# Side-chain replacements in a minibinder against a bacterial N-acetyltransferase

The target was a bacterial N-acetyltransferase.

Target sequence: MTTTEVQIVEGVDREYVDNALRITYDAFAKKFHIGFRNGDDFIRLFRDSVDPKNCLFATVDGDLWGVLAFKTAGHEFYQLSLKTPFAKFSPFRACLMLFNLILLDIEDAVAADEFHIDVLAVVPSSRGMGIGTALMLQAEEKAESTGKRKMSLGVIAENEGAIRLYERLDYKTTRTWRGFFVRLATRSAEVRRMEKPIGGDAS

Starting minibinder: MSKSVEIFALIKKVFKVVFEIVDENNPKAFPKYLKIFFAIVMYFKNGGDDVELLEELLESVKEERDRLRRRRRRR

The predicted pose of the binder on its target:
Amino acid sequence: MTTTEVQIVEGVDREYVDNALRITYDAFAKKFHIGFRNGDDFIRLFRDSVDPKNCLFATVDGDLWGVLAFKTAGHEFYQLSLKTPFAKFSPFRACLMLFNLILLDIEDAVAADEFHIDVLAVVPSSRGMGIGTALMLQAEEKAESTGKRKMSLGVIAENEGAIRLYERLDYKTTRTWRGFFVRLATRSAEVRRMEKPIGGDAS
Amino acid sequence: MSKSVEIFALIKKVFKVVFEIVDENNPKAFPKYLKIFFAIVMYFKNGGDDVELLEELLESVKEERDRLRRRRRRR
Repeated sequence: MTTTEVQIVEGVDREYVDNALRITYDAFAKKFHIGFRNGDDFIRLFRDSVDPKNCLFATVDGDLWGVLAFKTAGHEFYQLSLKTPFAKFSPFRACLMLFNLILLDIEDAVAADEFHIDVLAVVPSSRGMGIGTALMLQAEEKAESTGKRKMSLGVIAENEGAIRLYERLDYKTTRTWRGFFVRLATRSAEVRRMEKPIGGDAS
Repeated sequence: MSKSVEIFALIKKVFKVVFEIVDENNPKAFPKYLKIFFAIVMYFKNGGDDVELLEELLESVKEERDRLRRRRRRR
């Protein structure tokens, strides 16, 4: 009998990396539209560049149902070598993929006291089970335990469901990005930065 | 961090600033910068190793961005 109990697992090995990349691509395919043809391309590009220690995995009976990837100053959830796309794809596609990734680098550099959520993605069939909330709360606990004073994330304005989740968790919009490159990168007119203070100051 | 990871990180920093300049001043220049991006990537893919060039370019584009922003504020 399948249990519905969700376990949030900190990444320590690579067991969930491919499935996490699949869930991520399925959630954000509109952003990976230059050079990428499908989720297999996305997984092939990133599987060797992801650091699972920068991930939280939501599992049910050992099956992955959601992922949160985070970054802190100097620690990204992936480090992509310039050589990787050329080793795996034609030179033209490799250049396009790299360009797509640069377009997506919209937000400010992560501050020393900041815990930045780079990816929050859950399987569609798990909606209403609170998996996104569980991942966010665990990320906040991890950020506090490592001395961070601020949570941050970016979200396109059209993602009303994610924005409602973040607002319920007391995140507030602090900045927006608009313009030609935002539209090209995200197929959206606007990206919002949302922030939440954590640790000490909330008391 | 491998040199190739460092190179891509620097390219990202350079083009983040370039995109700010283009978006704020001349969005129609985008195709020109796509060509420049491909040239830089191909240089390093083909064995180029002048990381200092990227660092100098980063400082140059930051200085240009700041100069253009100051010019707009004087109005």

All structures and binding effects described here, however plausible, were computed and not measured.

## The two binder helices and the target's hydrophobic face

The first trial made the replacement S4G in binder helix 1. S4 had lain against target S81 and K83, hydrogen bonding to S81 and the backbone of L82 and K83. The variant showed better predicted binding and became the baseline. Glycine kept only a backbone-to-backbone hydrogen bond with target L82. The lost contacts did not explain the gain, although removing the side chain may have let the backbones meet more comfortably.

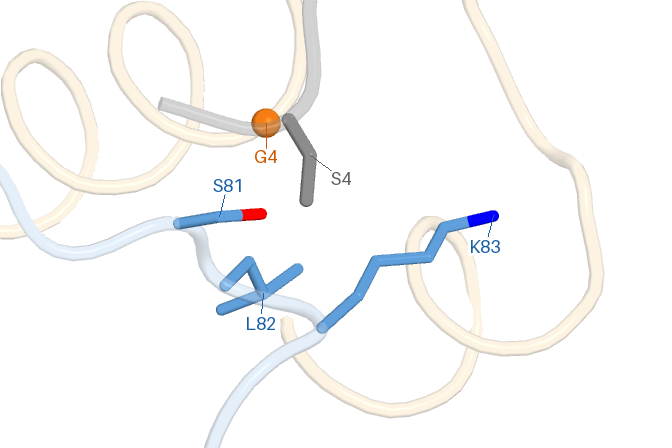
S4G beside target S81, L82 and K83, with the old side chain in gray, the new one in orange and target residues in blue. Only one of the repeated predictions is pictured each time, with dashes for its possible hydrogen bonds; the text counts only contacts that most of the models share.

The next trial introduced L34I in helix 2, where leucine rested on target F99. This was expected to leave the complex about as stable as before, and the baseline stood. Isoleucine also reached F99, suggesting that either aliphatic shape served, although binder K16 lost a hydrogen bond to the backbone of target D105.

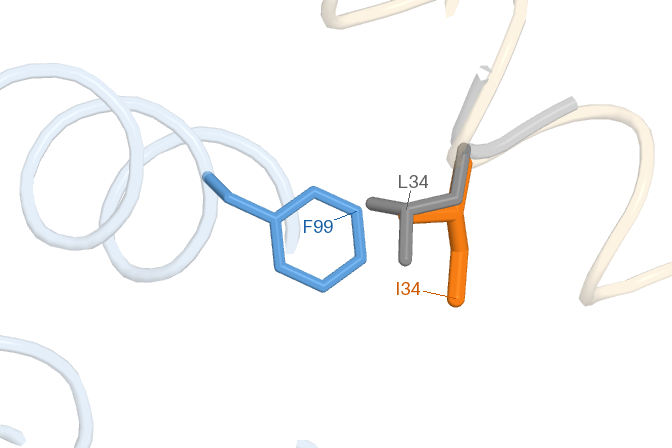
L34I beside target F99.

P27L and F37Y were then combined in helix 2. P27 had no lasting target contact, while F37 sat against target L98, F99 and I102. The pair rendered the binder more potent in the prediction, and both entered the baseline. L27 reached target F180, and Y37 stayed on F99 and I102 while hydrogen bonding to the backbone of C95 and F99. Added hydrophobic coverage, a well-placed hydroxyl or both could have been responsible.

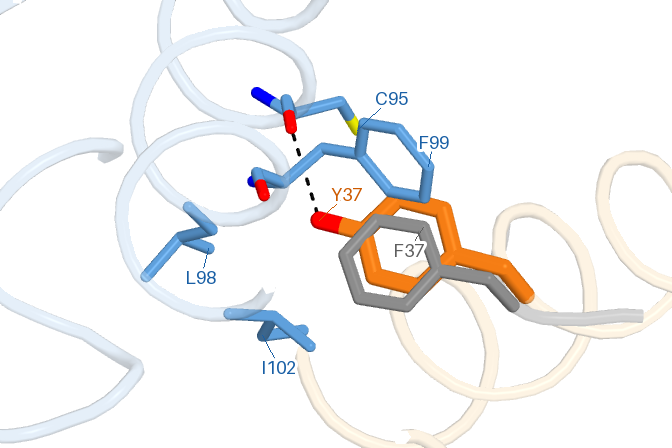
F37Y among target C95, L98, F99 and I102.

One trial joined F8V, F30H, F38K and F44I. F8 had nestled among target L80, L82, L98, L101 and I102, while F30 touched F99 and F181, F38 touched C95, and F44 touched L82. The set amounted to a large predicted loss for binding and was discarded. No reliable bound arrangement emerged. Removing four phenylalanines probably stripped away too much nonpolar surface, but no single replacement could be blamed.

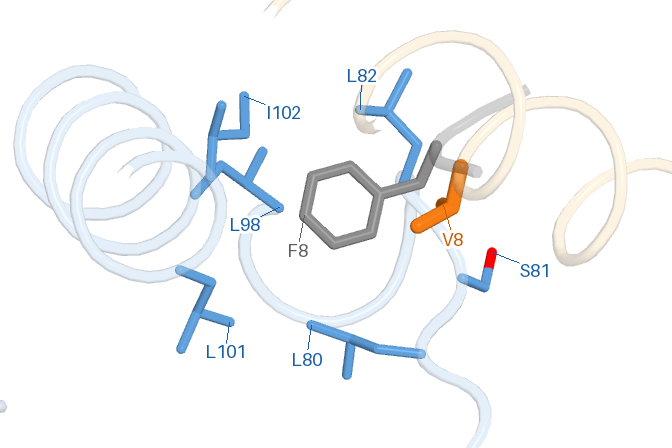
F8V, overlaid on the earlier design's pose, among target L80, S81, L82, L98, L101 and I102.

F19Q altered a helix 1 residue that spanned target F99, I102, L103 and F181. After this replacement, the predicted affinity was far lower, and the baseline was retained. Glutamine reached only F181, and binder K16 lost its bond to the backbone of target I106. A polar amide was presumably a poor substitute for a ring that bridged two hydrophobic target helices.

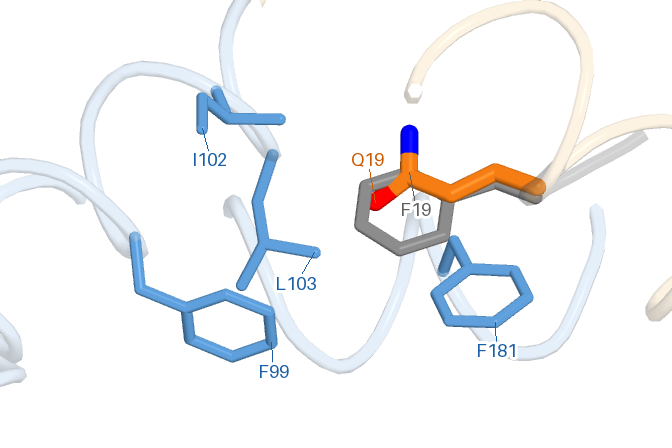
F19Q among target F99, I102, L103 and F181.

## Contacts around target L82, F86 and C95

F15M in helix 1 was paired with F44Y in helix 2. F15 had only grazed target I102, and F44 lay on L82. Checked in silico, the pair looked like a downgrade and was dropped. M15 settled against I102 and Y44 remained on L82, so the contacts offered no explanation.

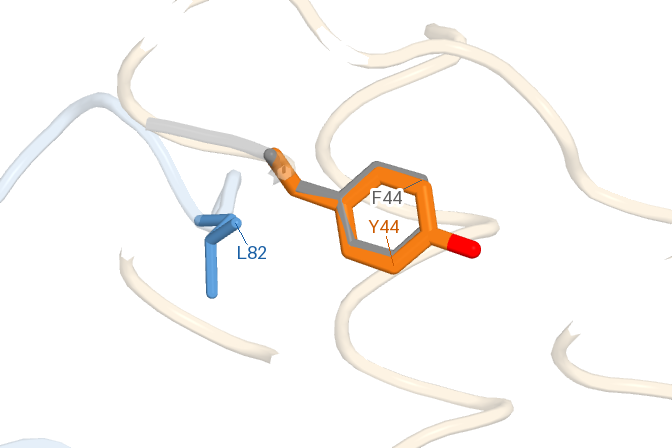
F44Y beside target L82.

The following trial combined V22I, at a helix 1 contact with target F181, and K45A, at a helix 2 contact with target F86. The variant showed essentially unchanged predicted binding and was not adopted. Both new residues kept those partners, while binder F30 picked up target F180 and L184, and Y37 picked up L98. The similar bulk of valine and isoleucine may have made that exchange easy to accommodate.

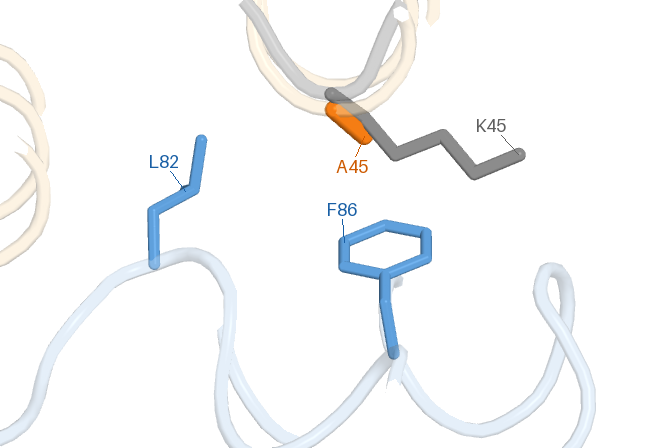
K45A near target L82 and F86.

F38M replaced a helix 2 ring that leaned on target C95. It was expected to weaken the complex and was set aside. Methionine still touched C95, but its flexible chain may have covered the helix less well than a broad, rigid ring.

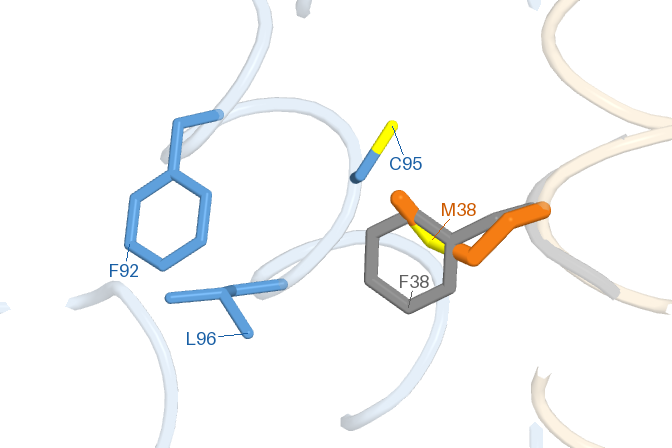
F38M near target F92, C95 and L96.

V5M and F8V were tried together in helix 1. V5 met target Q79 and S81, and F8 occupied the hollow between the target's L80–L82 loop and L98, L101 and I102. The pair rendered the binder far less potent in the model and was rejected. M5 preserved both contacts, whereas V8 kept only L82, and binder F44 lost its contact with that leucine. An underfilled hollow was the likelier cause, although F8V was not isolated.

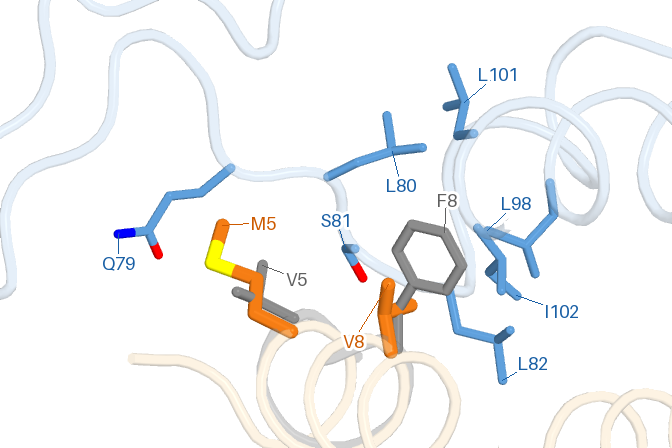
V5M and F8V among target Q79, L80, S81, L82, L98, L101 and I102.

K45A was next examined alone, shortening the lysine that lay on target F86. It was a predicted non-event for binding, and the baseline stood. Alanine still reached F86, while binder F30 gained target F180 and M42 gained C95. The lysine's length and charge apparently contributed little.

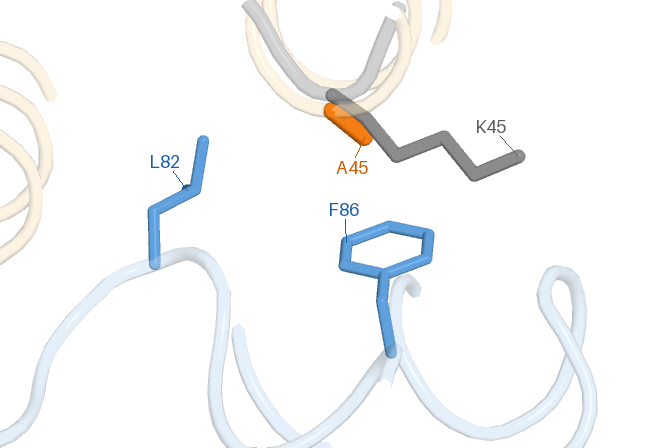
K45A near target L82 and F86.

## The target segments D105–E107 and G179–F181

K16S changed a helix 1 residue that hydrogen bonded to the backbone of target I106 and E107. Afterwards the computed affinity was lower, and lysine was retained. Serine merely brushed target D105. It was probably too short to reach the loop's backbone, and it lacked a positive charge to complement the acidic residues there.

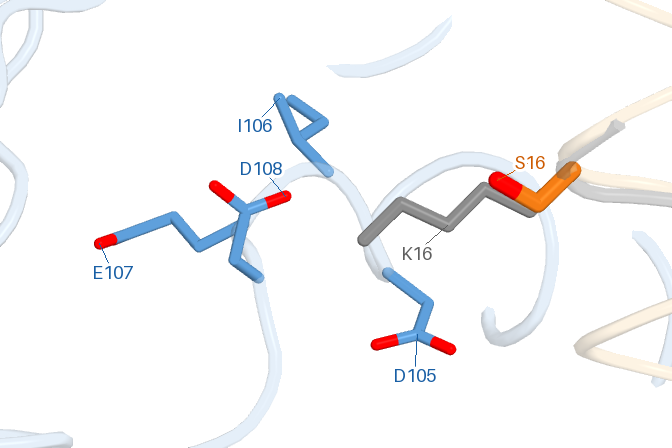
K16S beside target D105, I106, E107 and D108.

Another trial combined M1P, D23E, F44Y and K45A. M1 had skimmed target Q79, and F44 and K45 touched L82 and F86, respectively. D23, in helix 1, lay against target G179 and F181 and hydrogen bonded to the backbone of F180. In silico the set looked like an upgrade, and all four replacements joined the baseline.

E23 lay against all three of those residues and bonded to the backbone of both F180 and F181. P1 and Y44 made only marginal contact, and A45 stayed on F86. Elsewhere, binder F30 gained target F180 and L184, and M42 gained C95. Glutamate's longer reach toward the start of a target helix, where free backbone amides suit a carboxylate, was a plausible reason, but it was not tested separately.

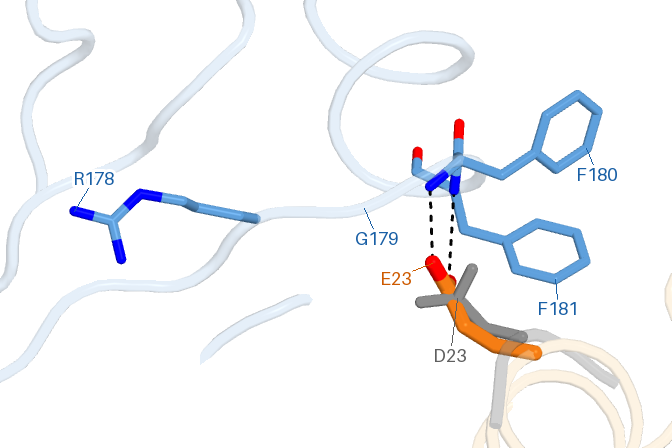
D23E beside target R178, G179, F180 and F181.

K12M exchanged a helix 1 lysine that rested on target I102. The variant showed much poorer predicted binding and was not kept. It could not be placed on the target with confidence. The one nonpolar contact did not explain this, since methionine could in principle have supplied it; lysine's charge may have mattered near the acidic loop.

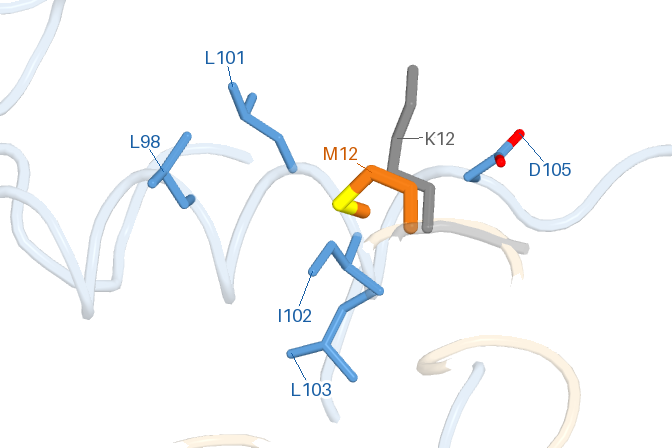
K12M, overlaid on the earlier design's pose, near target L98, L101, I102, L103 and D105.

## The hydrophobic face and its margins

F8R, E23R, V41I and M42I were introduced together. F8 touched target L80, L82, L98 and I102, E23 held the backbone of F180 and F181, and V41 and M42 in helix 2 each met F86 and C95. The combination was expected to weaken the complex severely and was discarded. No trustworthy pose was obtained. Arginine in a nonpolar hollow and charge reversal at position 23 were both plausible causes, while the effect of the isoleucines remained unknown.

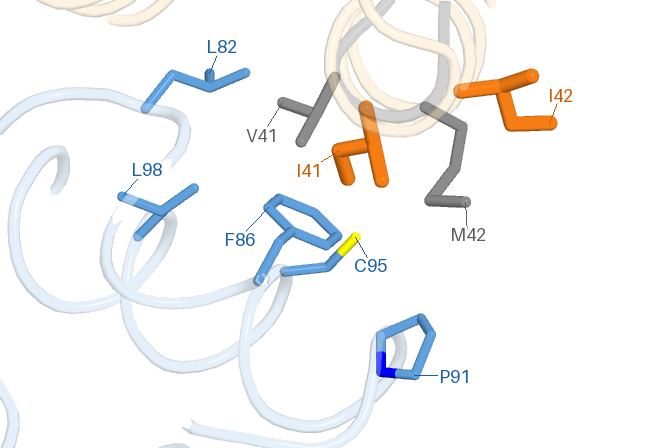
V41I and M42I, overlaid on the earlier design's pose, near target L82, F86, P91, C95 and L98.

V41R alone replaced the valine lying between target F86 and C95. It rendered the binder far less potent in the prediction and was rejected. Arginine lay against target L82, C95 and L98, while binder F8 lost L80, K12 lost I102, and E23 lost its bond to F181. A long, charged side chain in this nonpolar site seemed to have disturbed the wider interface.

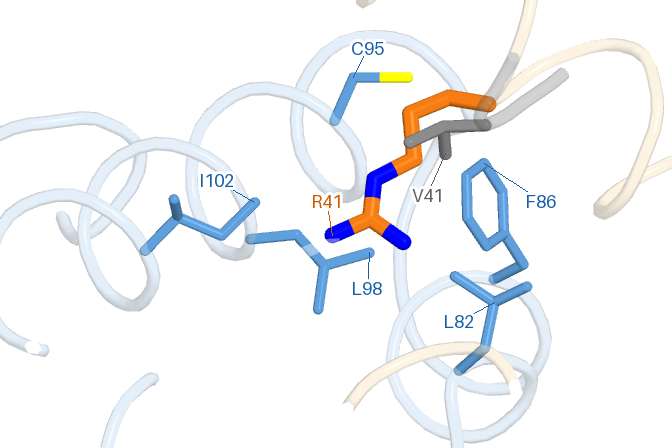
V41R among target L82, F86, C95, L98 and I102.

G4S was paired with V22N. G4 had made only its backbone bond to target L82, and V22 touched F181. The pair was a modelled loss for binding, and the baseline stood. Serine recovered its original contacts and asparagine still met F181, but binder K12 lost target I102, and F30 lost F180 and L184. Undoing the favorable S4G could have accounted for the decline, as could placing an amide against an aromatic ring.

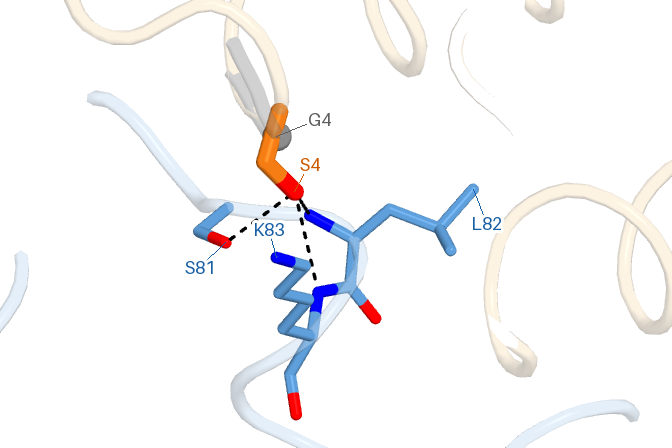
G4S beside target S81, L82 and K83.

I11E altered a helix 1 residue that lightly touched target L82 and I102. After the replacement, the predicted affinity was lower, and isoleucine was retained. Glutamate pressed against I102, and binder V41 lost target C95. Although F8 gained target L101 and K12 gained D105, these contacts probably did not repay the cost of placing a carboxylate on a hydrophobic surface.

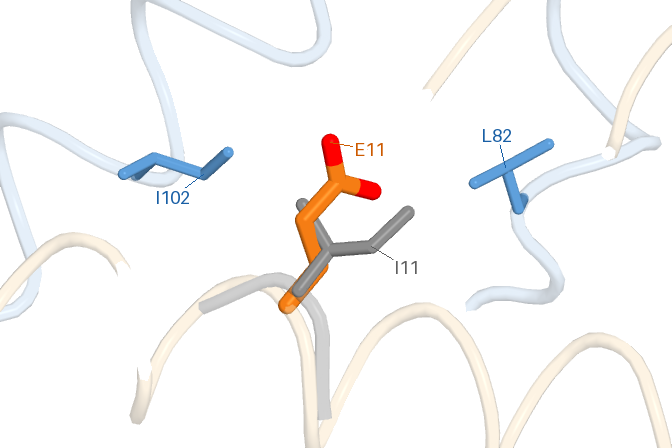
I11E near target L82 and I102.

V22A trimmed the valine resting on target F181. Checked in silico, it looked like a downgrade and was dropped. Alanine still touched F181, and binder L27 now did too, but F30 lost target L184. Together with the isoleucine and asparagine variants, this suggested that position 22 preferred a nonpolar side chain of at least valine's size.

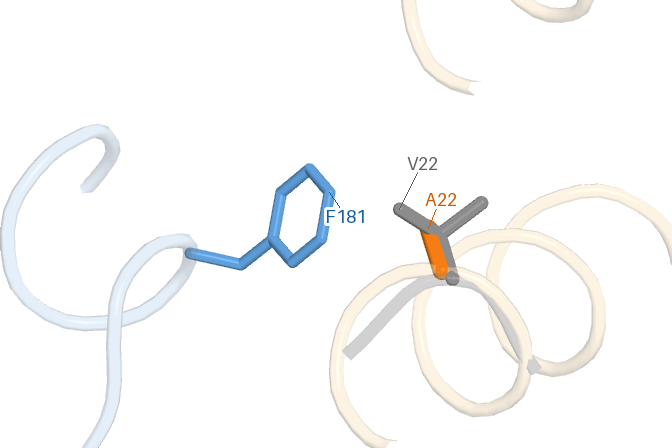
V22A beside target F181.

## What the predictions favored

The best design carried M1P, S4G, D23E, P27L, F37Y, F44Y and K45A. It was predicted to bind far better than the starting design, with a confidently modelled interface.

Final sequence: PSKGVEIFALIKKVFKVVFEIVEENNLKAFPKYLKIYFAIVMYYANGGDDVELLEELLESVKEERDRLRRRRRRR

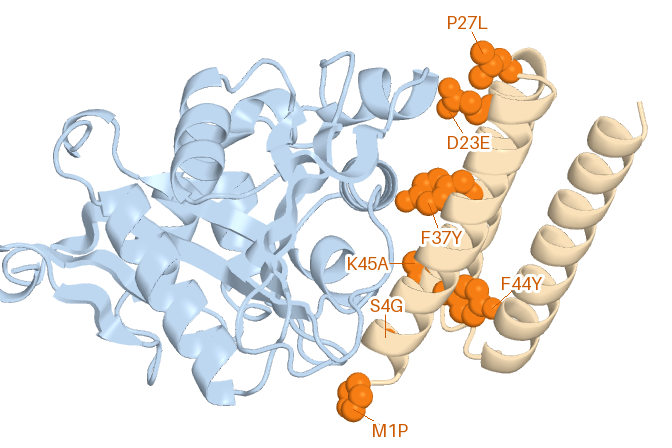
The final complex, with the target in pale blue, the binder in pale orange and side chains that differ from the start as orange spheres.

The predictions favored broad hydrophobic coverage of the target. Binder F19 bridged target F99, I102, L103 and F181, and F38 covered F92 and C95; both fared better than their non-aromatic substitutes. Binder F8 filled the hollow beside target L82, and F30 covered F99 and the F180–L184 helix, although neither was varied alone. Aliphatic side chains suited binder positions 11, 22, 34 and 41, while position 45 tolerated alanine.

Polar contacts were favored where they reached the target backbone: binder G4 at L82, K16 at E107 and, within successful combinations, E23 at F180 and F181 and Y37 at C95 and F99. Lysine was also preferred to methionine at binder position 12, for uncertain reasons. The predictions argued against new charges at binder positions 11 and 41, a polar residue at 19, shorter side chains at 16 and 22, and, less certainly, loss of the ring at 8.